# Nanobody mutations against a Clp protease adaptor

The target was an ATP-dependent Clp protease adaptor protein from Planctomycetota. Its site was a mostly helical surface of mixed hydrophobic and charged residues.

Target sequence: MPSIGVSVTPELETDTETRLAPLFHVVLVDDQEHTYEYVVEMVSKVFRKSSEVSFRHAVEVDGTGRTILQTCALEVAELKRDQVKSYGGDWRLGSVTSMHAELERAE

Starting nanobody: EVQLVESGGGLVQAGGSLRLFCAASGFTDDVELDAWLRQAPGKRREWVALILLDGSTNYADSVKDRFTISRDNAKNTVSLQMNSLKPEDTAIYFCARQNGDFFILWGQGTQVTVSS

Folding the sequences together gives this model.
């Protein structure tokens, strides 16, 4: 399988195919309506991260106001952002709204 | 009543050492991780060290090679050995424990003050 060329398979070595489109960061934005438990759960389930990685993201978003959850092509990033926005509220706080995620072009 | 209780905080000179302890009562099922976090005055909470069920550990860059997290399952305690302390390490230190259902139990915190 050639290492270049989108037309051969979806299974690619990295080079030109995925580099024709820019990558985006899916950025989780802090708020006061969601608990650590909510963030760990949501990150684990939406982004399929381990308990450790999800906990570290929760601390980072709490500490800095934001955390980069994934860097990927635009279509996938939009899907992930939409999944964050549709996850639901936090019953522990009586919140009915999901957290907010934003897309940020990598580099 | 299930809770985590920190102890061992205090005042120490820069360059000194301190050992914190976190005692857990009653909560031993399905533990995924134990962690130490800290919060300095006017700052948000940050993670310091993690120890996983399998015993593997991770540390924030700011404390690597100076701090060591350990767990004693027989006593149901987690400790944080803090060496080469700096004024920047001054904070309230909290322990936390997470289980497989994403439930997180928090300690109330213990003050560590490092004087220059």
């Amino acid at each position: 399988m050639p290492s270049i060329g989108v037309s051969v398979t979806p299974e690619l070595e990295t080079d030109t195919e995925t580099r024709l489109a820019p990558l985006f960061h899916v950025v989780l934005v802090d708020d006061q309506e969601h608990t650590y438990e909510y963030v760990v759960e949501m990150v684990s389930k939406v982004f399929r991260k381990s308990s450790e990685v999800s906990f570290r993201h929760a601390v980072e978003v709490d500490g800095t106001g934001r955390t980069i959850l994934q860097t990927c092509a635009l279509e996938v990033a939009e899907l992930k952002r939409d999944q964050v926005k549709s996850y639901g509220g936090d019953w522990r706080l009586g919140s009915v709204t999901s957290m907010h995620a934003e897309l940020e072009r990598a580099e | 009543e299930v809770q985590l209780v920190e102890s061992g905080g205090g005042l120490v000179q820069a360059g000194g050492s301190l050992r914190l302890f976190c005692a857990a009562s009653g909560f031993t099922d399905d533990v995924e991780l134990d962690a130490w976090l800290r919060q300095a005055p006017g700052k948000r909470r940050e993670w310091v060290a993690l120890i996983l069920l399998d015993g593997s550990t991770n540390y924030a860059d700011s404390v690597k090679d100076r701090f060591t997290i350990s767990r004693d399952n027989a006593k149901n305690t987690v400790s944080l050995q803090m060496n080469s302390l700096k004024p920047e390490d001054t904070a309230i230190y909290f322990c936390a424990r997470q289980n497989g259902d994403f439930f997180i139990l928090w300690g109330q915190g213990t003050q560590v003050t490092v004087s220059s």

Numbering runs sequentially along each chain rather than by an antibody scheme, and all mutations were in the binder. Every structure and mutational effect was computed, not measured. Each mutant was built from and compared with the reference, the best design up to that point.

## L52I/I104A

L52 in CDR2 grazed target E52. I104 in CDR3 lay against target Y36, E37 and F55, with a backbone hydrogen bond to E37. As a result of the pair, predicted affinity fell sharply. No reliable pose emerged. Alanine may have been too small to replace I104, though neither mutation was isolated.

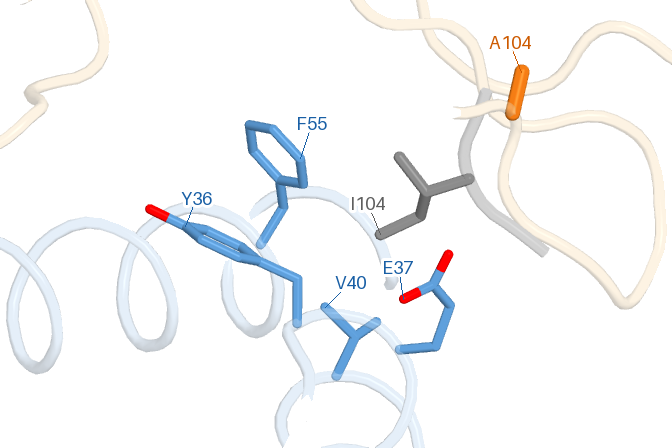
I104A overlaid on the earlier pose, with the old side chain gray, the new one orange, and target Y36, E37, V40 and F55 blue. These views use one predicted model apiece and draw its polar contacts as dashes; the description keeps to bonds found in a majority of the models.

## Q98L

Q98 in CDR3 only brushed target V40, S51 and F55. After Q98L, the binder showed a large predicted gain in affinity and became the reference. L98 settled against target V40 and S51, and binder L33 reached target E52. Leucine probably suited this largely nonpolar spot better than a polar amide.

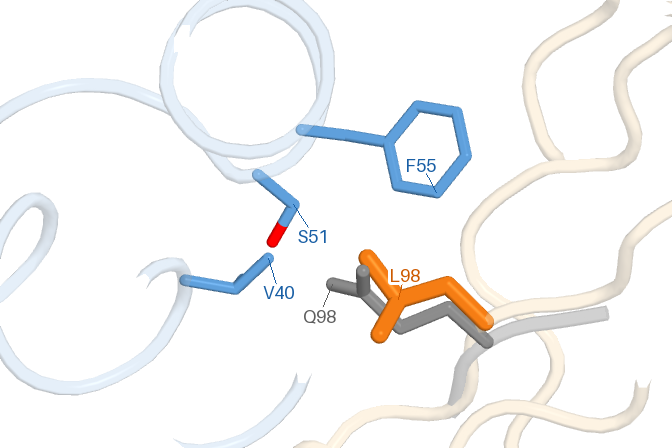
Q98L beside target V40, S51 and F55.

## L52I/N58I/I104Y

In CDR2, L52 now rested on target E52, to which N58 hydrogen-bonded. I104 covered target Y36, E37 and F55. The takeaway was that modelled binding deteriorated badly. The mutant could not be placed confidently. Tyrosine may have crowded its site, but the CDR2 mutations could also have contributed.

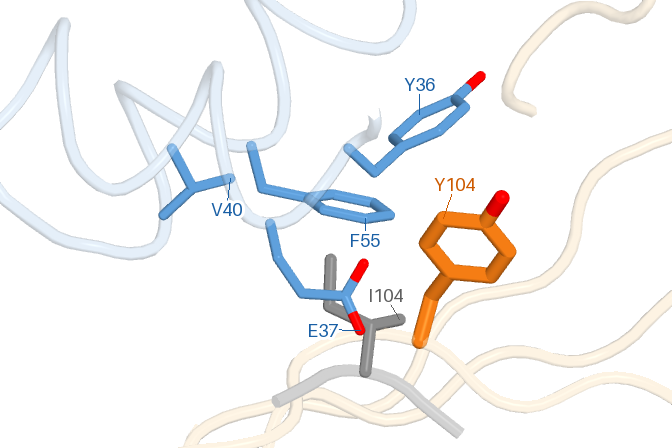
I104Y beside target Y36, E37, V40 and F55.

## V31I/F102Y

V31 in CDR1 had no stable target contact, while F102 in CDR3 touched target V40, E41, S44 and K45. With both mutations, predicted affinity increased, and the pair was carried forward. I31 stayed off the target, and Y102 kept all those partners except S44. Its hydroxyl may suit the charged surroundings, but the contacts did not explain the gain.

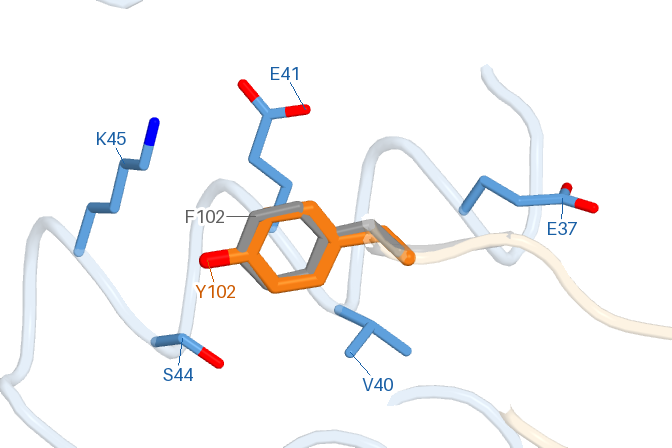
F102Y beside target V40, E41, S44 and K45.

## E32S/L50F/Y102R

E32 in CDR1 hydrogen-bonded to target S51, L50 in CDR2 met target E52, F55 and R56, and Y102 lay on target V40, E41 and K45. After these mutations, computed affinity dropped far below the reference. F50 kept the same partners, but S32 only grazed S51, and R102 traded K45 for a hydrogen bond to S51. Binder N58 switched from target E52 to R56. Losing the ring at 102 or the E32 bond may have mattered.

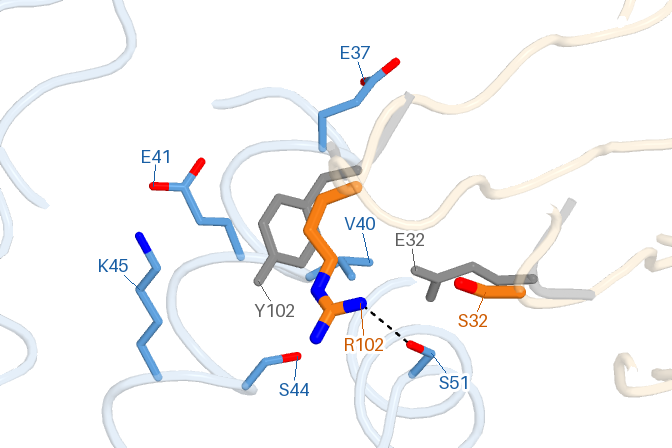
Y102R and E32S with target V40, E41, K45 and S51.

## L33R/I104H

L33 in CDR1 contacted target E52 and F55, and I104 contacted target Y36, E37 and F55. The upshot was much weaker predicted binding. The pose was uncertain, but both mutations put polar groups where aliphatic side chains had met F55, a plausible cost.

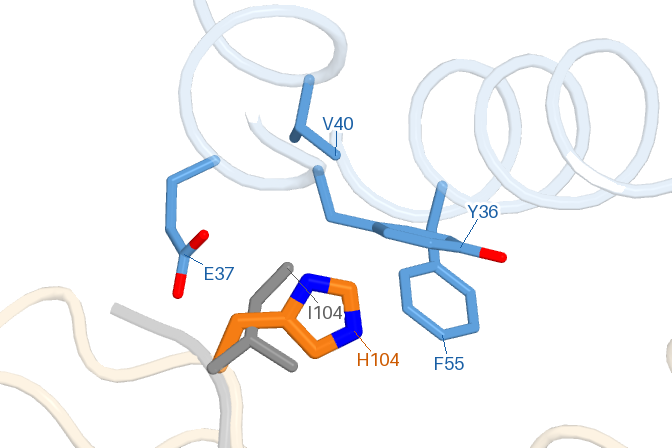
I104H overlaid on the earlier pose, with target Y36, E37, V40 and F55.

## F103P

F103 in CDR3 made only glancing contact with target E37. As a result of F103P, expected affinity decreased steeply. P103 still grazed E37, but binder A35 lost target F55, and binder Y102 lost target E41 and K45. Proline's constrained backbone probably distorted the loop that positions its neighbours.

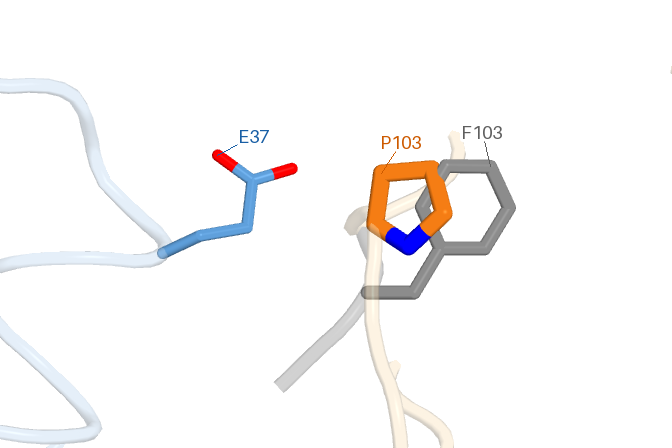
F103P beside target E37.

## L50I/L98N/Y102F

L50 touched target E52, F55 and R56; L98 touched target V40 and S51; and Y102 touched target V40, E41 and K45. After the triple mutation, the binder showed a large loss in predicted affinity. No dependable pose was found. A polar amide back at 98 was a likely cause, though it was not tested alone.

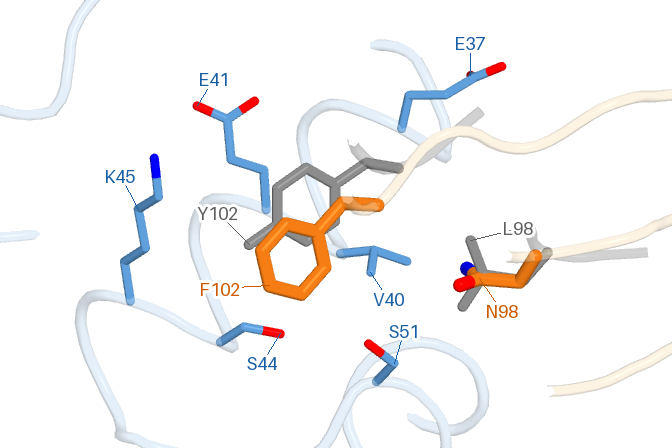
Y102F and L98N with target V40, E41, K45 and S51.

## L98I

L98, seated against target V40 and S51, was replaced by its isomer. The takeaway for L98I was that modelled binding worsened. I98 leaned on target F55 instead, while binder L33 and A35 both lost that ring. Branching closer to the backbone apparently disturbed the fit, suggesting that shape mattered as well as hydrophobicity.

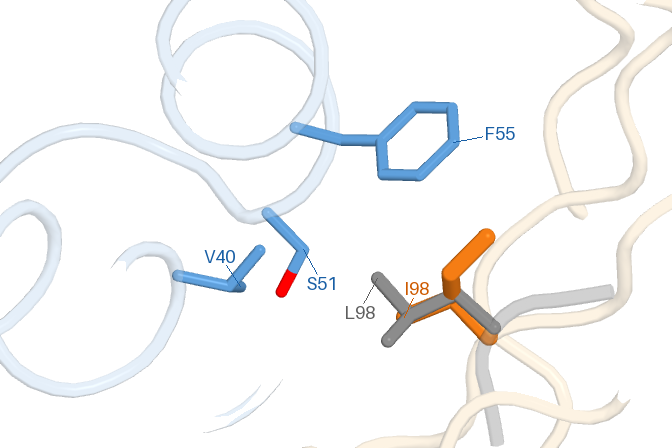
L98I beside target V40, S51 and F55.

## E32D/L52W/I104Y

E32 hydrogen-bonded to target S51, L52 met target E52, and I104 sat on target Y36, E37 and F55. With these mutations, predicted affinity fell greatly. The binder's placement was unreliable, leaving the cause open. A shorter acid may have missed S51, or the bulky rings may not have fitted.

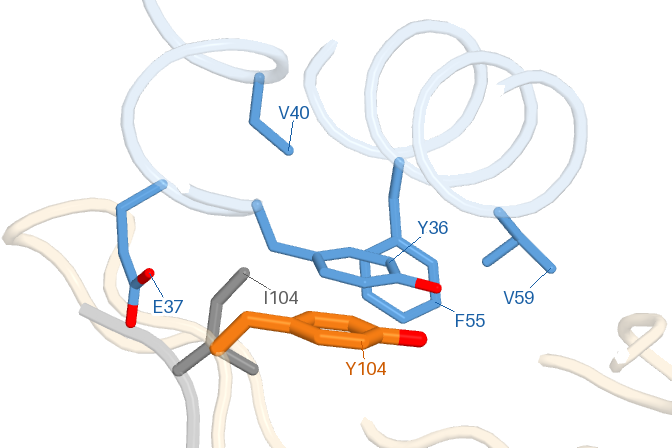
I104Y overlaid on the earlier pose, with target Y36, E37, V40, F55 and V59.

## L50F/L52S

L50 lay across target E52, F55 and R56, and L52 also rested on E52. After L50F/L52S, computed affinity was lower than the reference's. F50 found no new partners, and S52 hardly reached E52. Reduced packing at binder position 52 may explain the loss, although the larger F50 could share the blame.

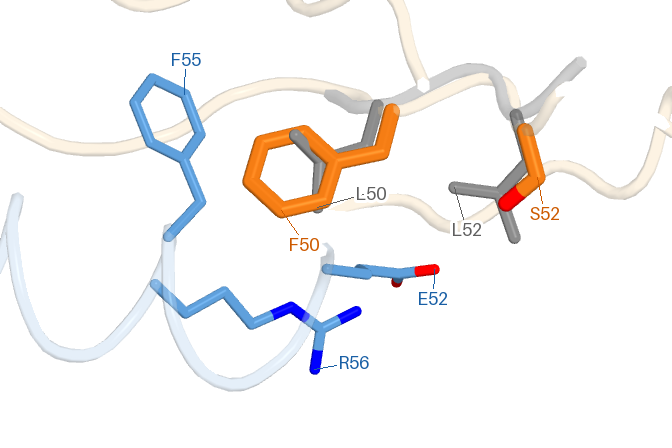
L50F and L52S with target E52, F55 and R56.

## I104T

I104 nestled against target Y36, E37 and F55 and made a backbone hydrogen bond to E37. The upshot of I104T was that predicted binding deteriorated severely. T104 held no stable target contact, binder L98 lost target S51, and binder Y102 lost target K45. This single mutation suggested that isoleucine anchored CDR3 in a way smaller, more polar threonine could not.

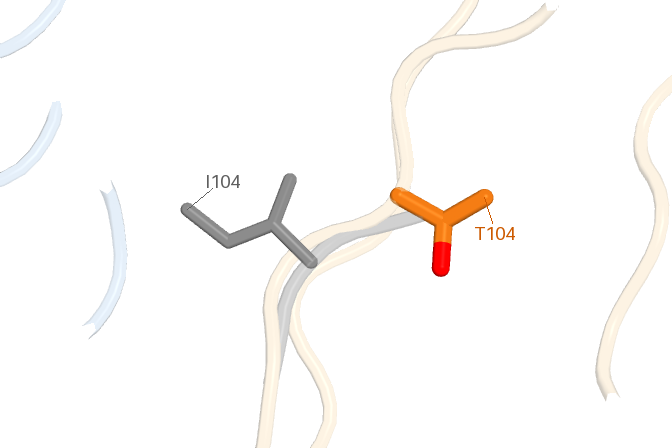
I104T with the old binder overlaid on the new pose and no target residue near enough to draw.

## L52R/F103N

L52 rested on target E52, and F103 skimmed target E37. As a result of L52R/F103N, modelled affinity decreased. N103 still skimmed E37. R52 formed a salt bridge with target E52 but approached the like-charged target R56. Binder R44 left target T64 for D62 and a salt bridge with target D30. Binder N58 lost its bond to E52, and binder L50 lost target F55. Repulsion and lost contacts may have outweighed the new bridges.

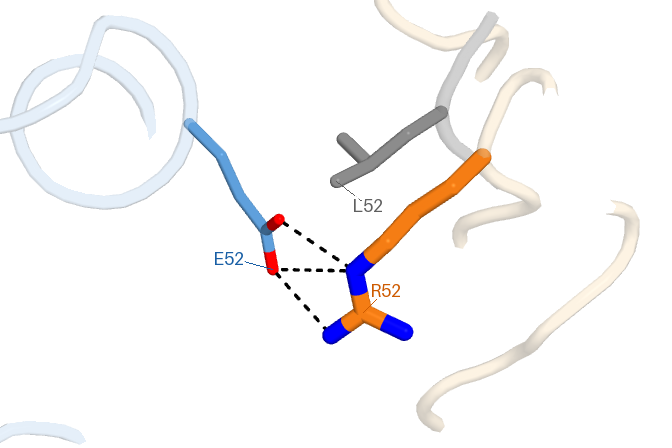
L52R beside target E52.

## D54S/N99L/F103T

D54 in CDR2 and N99 in CDR3 had no persistent target contacts, and F103 brushed target E37. After these mutations, the binder gained predicted affinity and became the reference. S54 and L99 stayed off the target, T103 still brushed E37, and binder E32 added packing against target S51. The benefit may have come through loop shape, and no single mutation could be credited.

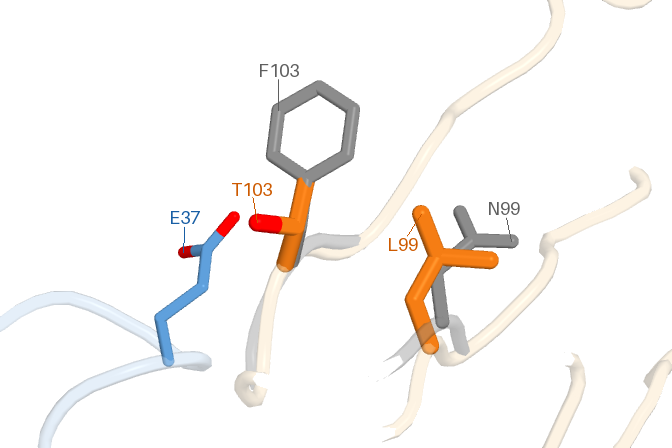
F103T and N99L with target E37.

## L52H/L98H/T103Y

L52 contacted target E52, L98 met target V40 and S51, and T103 grazed target E37. The takeaway was far poorer computed binding. H52 added a hydrogen bond to E52, H98 kept only V40, and Y103 remained peripheral. Within the binder, L33 moved from target F55 to S51, W106 reached F55, and E32 lost its packing against S51. Polar histidine probably fitted poorly at 98, though its effect was not isolated.

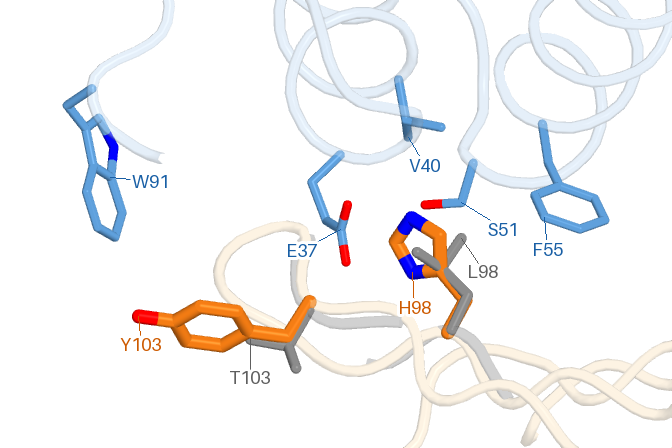
L98H and T103Y with target E37, V40, S51 and F55.

## N58D/Y102F

N58 hydrogen-bonded to target E52, and Y102 lay along target V40, E41 and K45. With N58D/Y102F, predicted affinity declined. D58 formed a salt bridge with target R56 instead, and F102 exchanged target K45 for S44. Binder L37, W47 and L50 lost target F55, R56 and E52, respectively. The new charge may have shifted this face, and removing the hydroxyl may also have hurt.

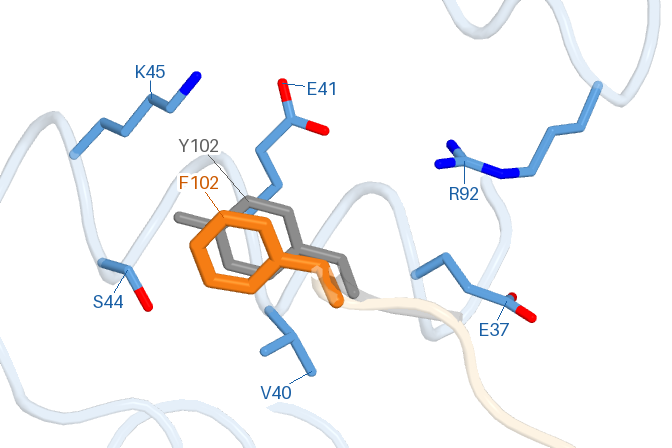
Y102F beside target V40, E41, S44 and K45.

## Final design

The best design carried V31I/D54S/Q98L/N99L/F102Y/F103T and was predicted to bind far better than the start.

Final sequence: EVQLVESGGGLVQAGGSLRLFCAASGFTDDIELDAWLRQAPGKRREWVALILLSGSTNYADSVKDRFTISRDNAKNTVSLQMNSLKPEDTAIYFCARLLGDYTILWGQGTQVTVSS

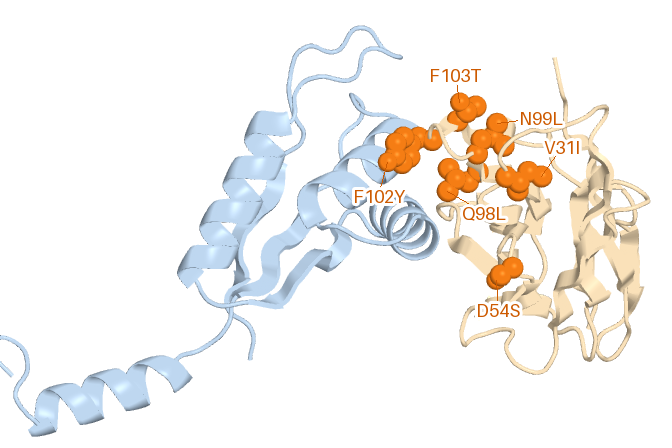
The final complex, with the target pale blue, the binder pale orange and side chains differing from the start as orange spheres.

## What the target wanted

The predictions favored well-fitted hydrophobic side chains over target Y36, V40 and F55. In the binder, the clearest preferences were leucine at 98 and isoleucine at 104. Binder L33, A35, L37, W47 and W106 extended this cover across target Y36, F55 and V59, although only L33 among them was varied.

At the polar rim, the favored binder had tyrosine at 102 against target E41 and K45, leucines at 50 and 52 against target E52, and hydrogen bonds from E32 to target S51 and from N58 to target E52.

The predictions argued against replacing binder I104, against polar or β-branched residues at 98, and against proline at 103. Mutants with new charges at 52 or 58 gained salt bridges but lost existing contacts and were expected to bind less well.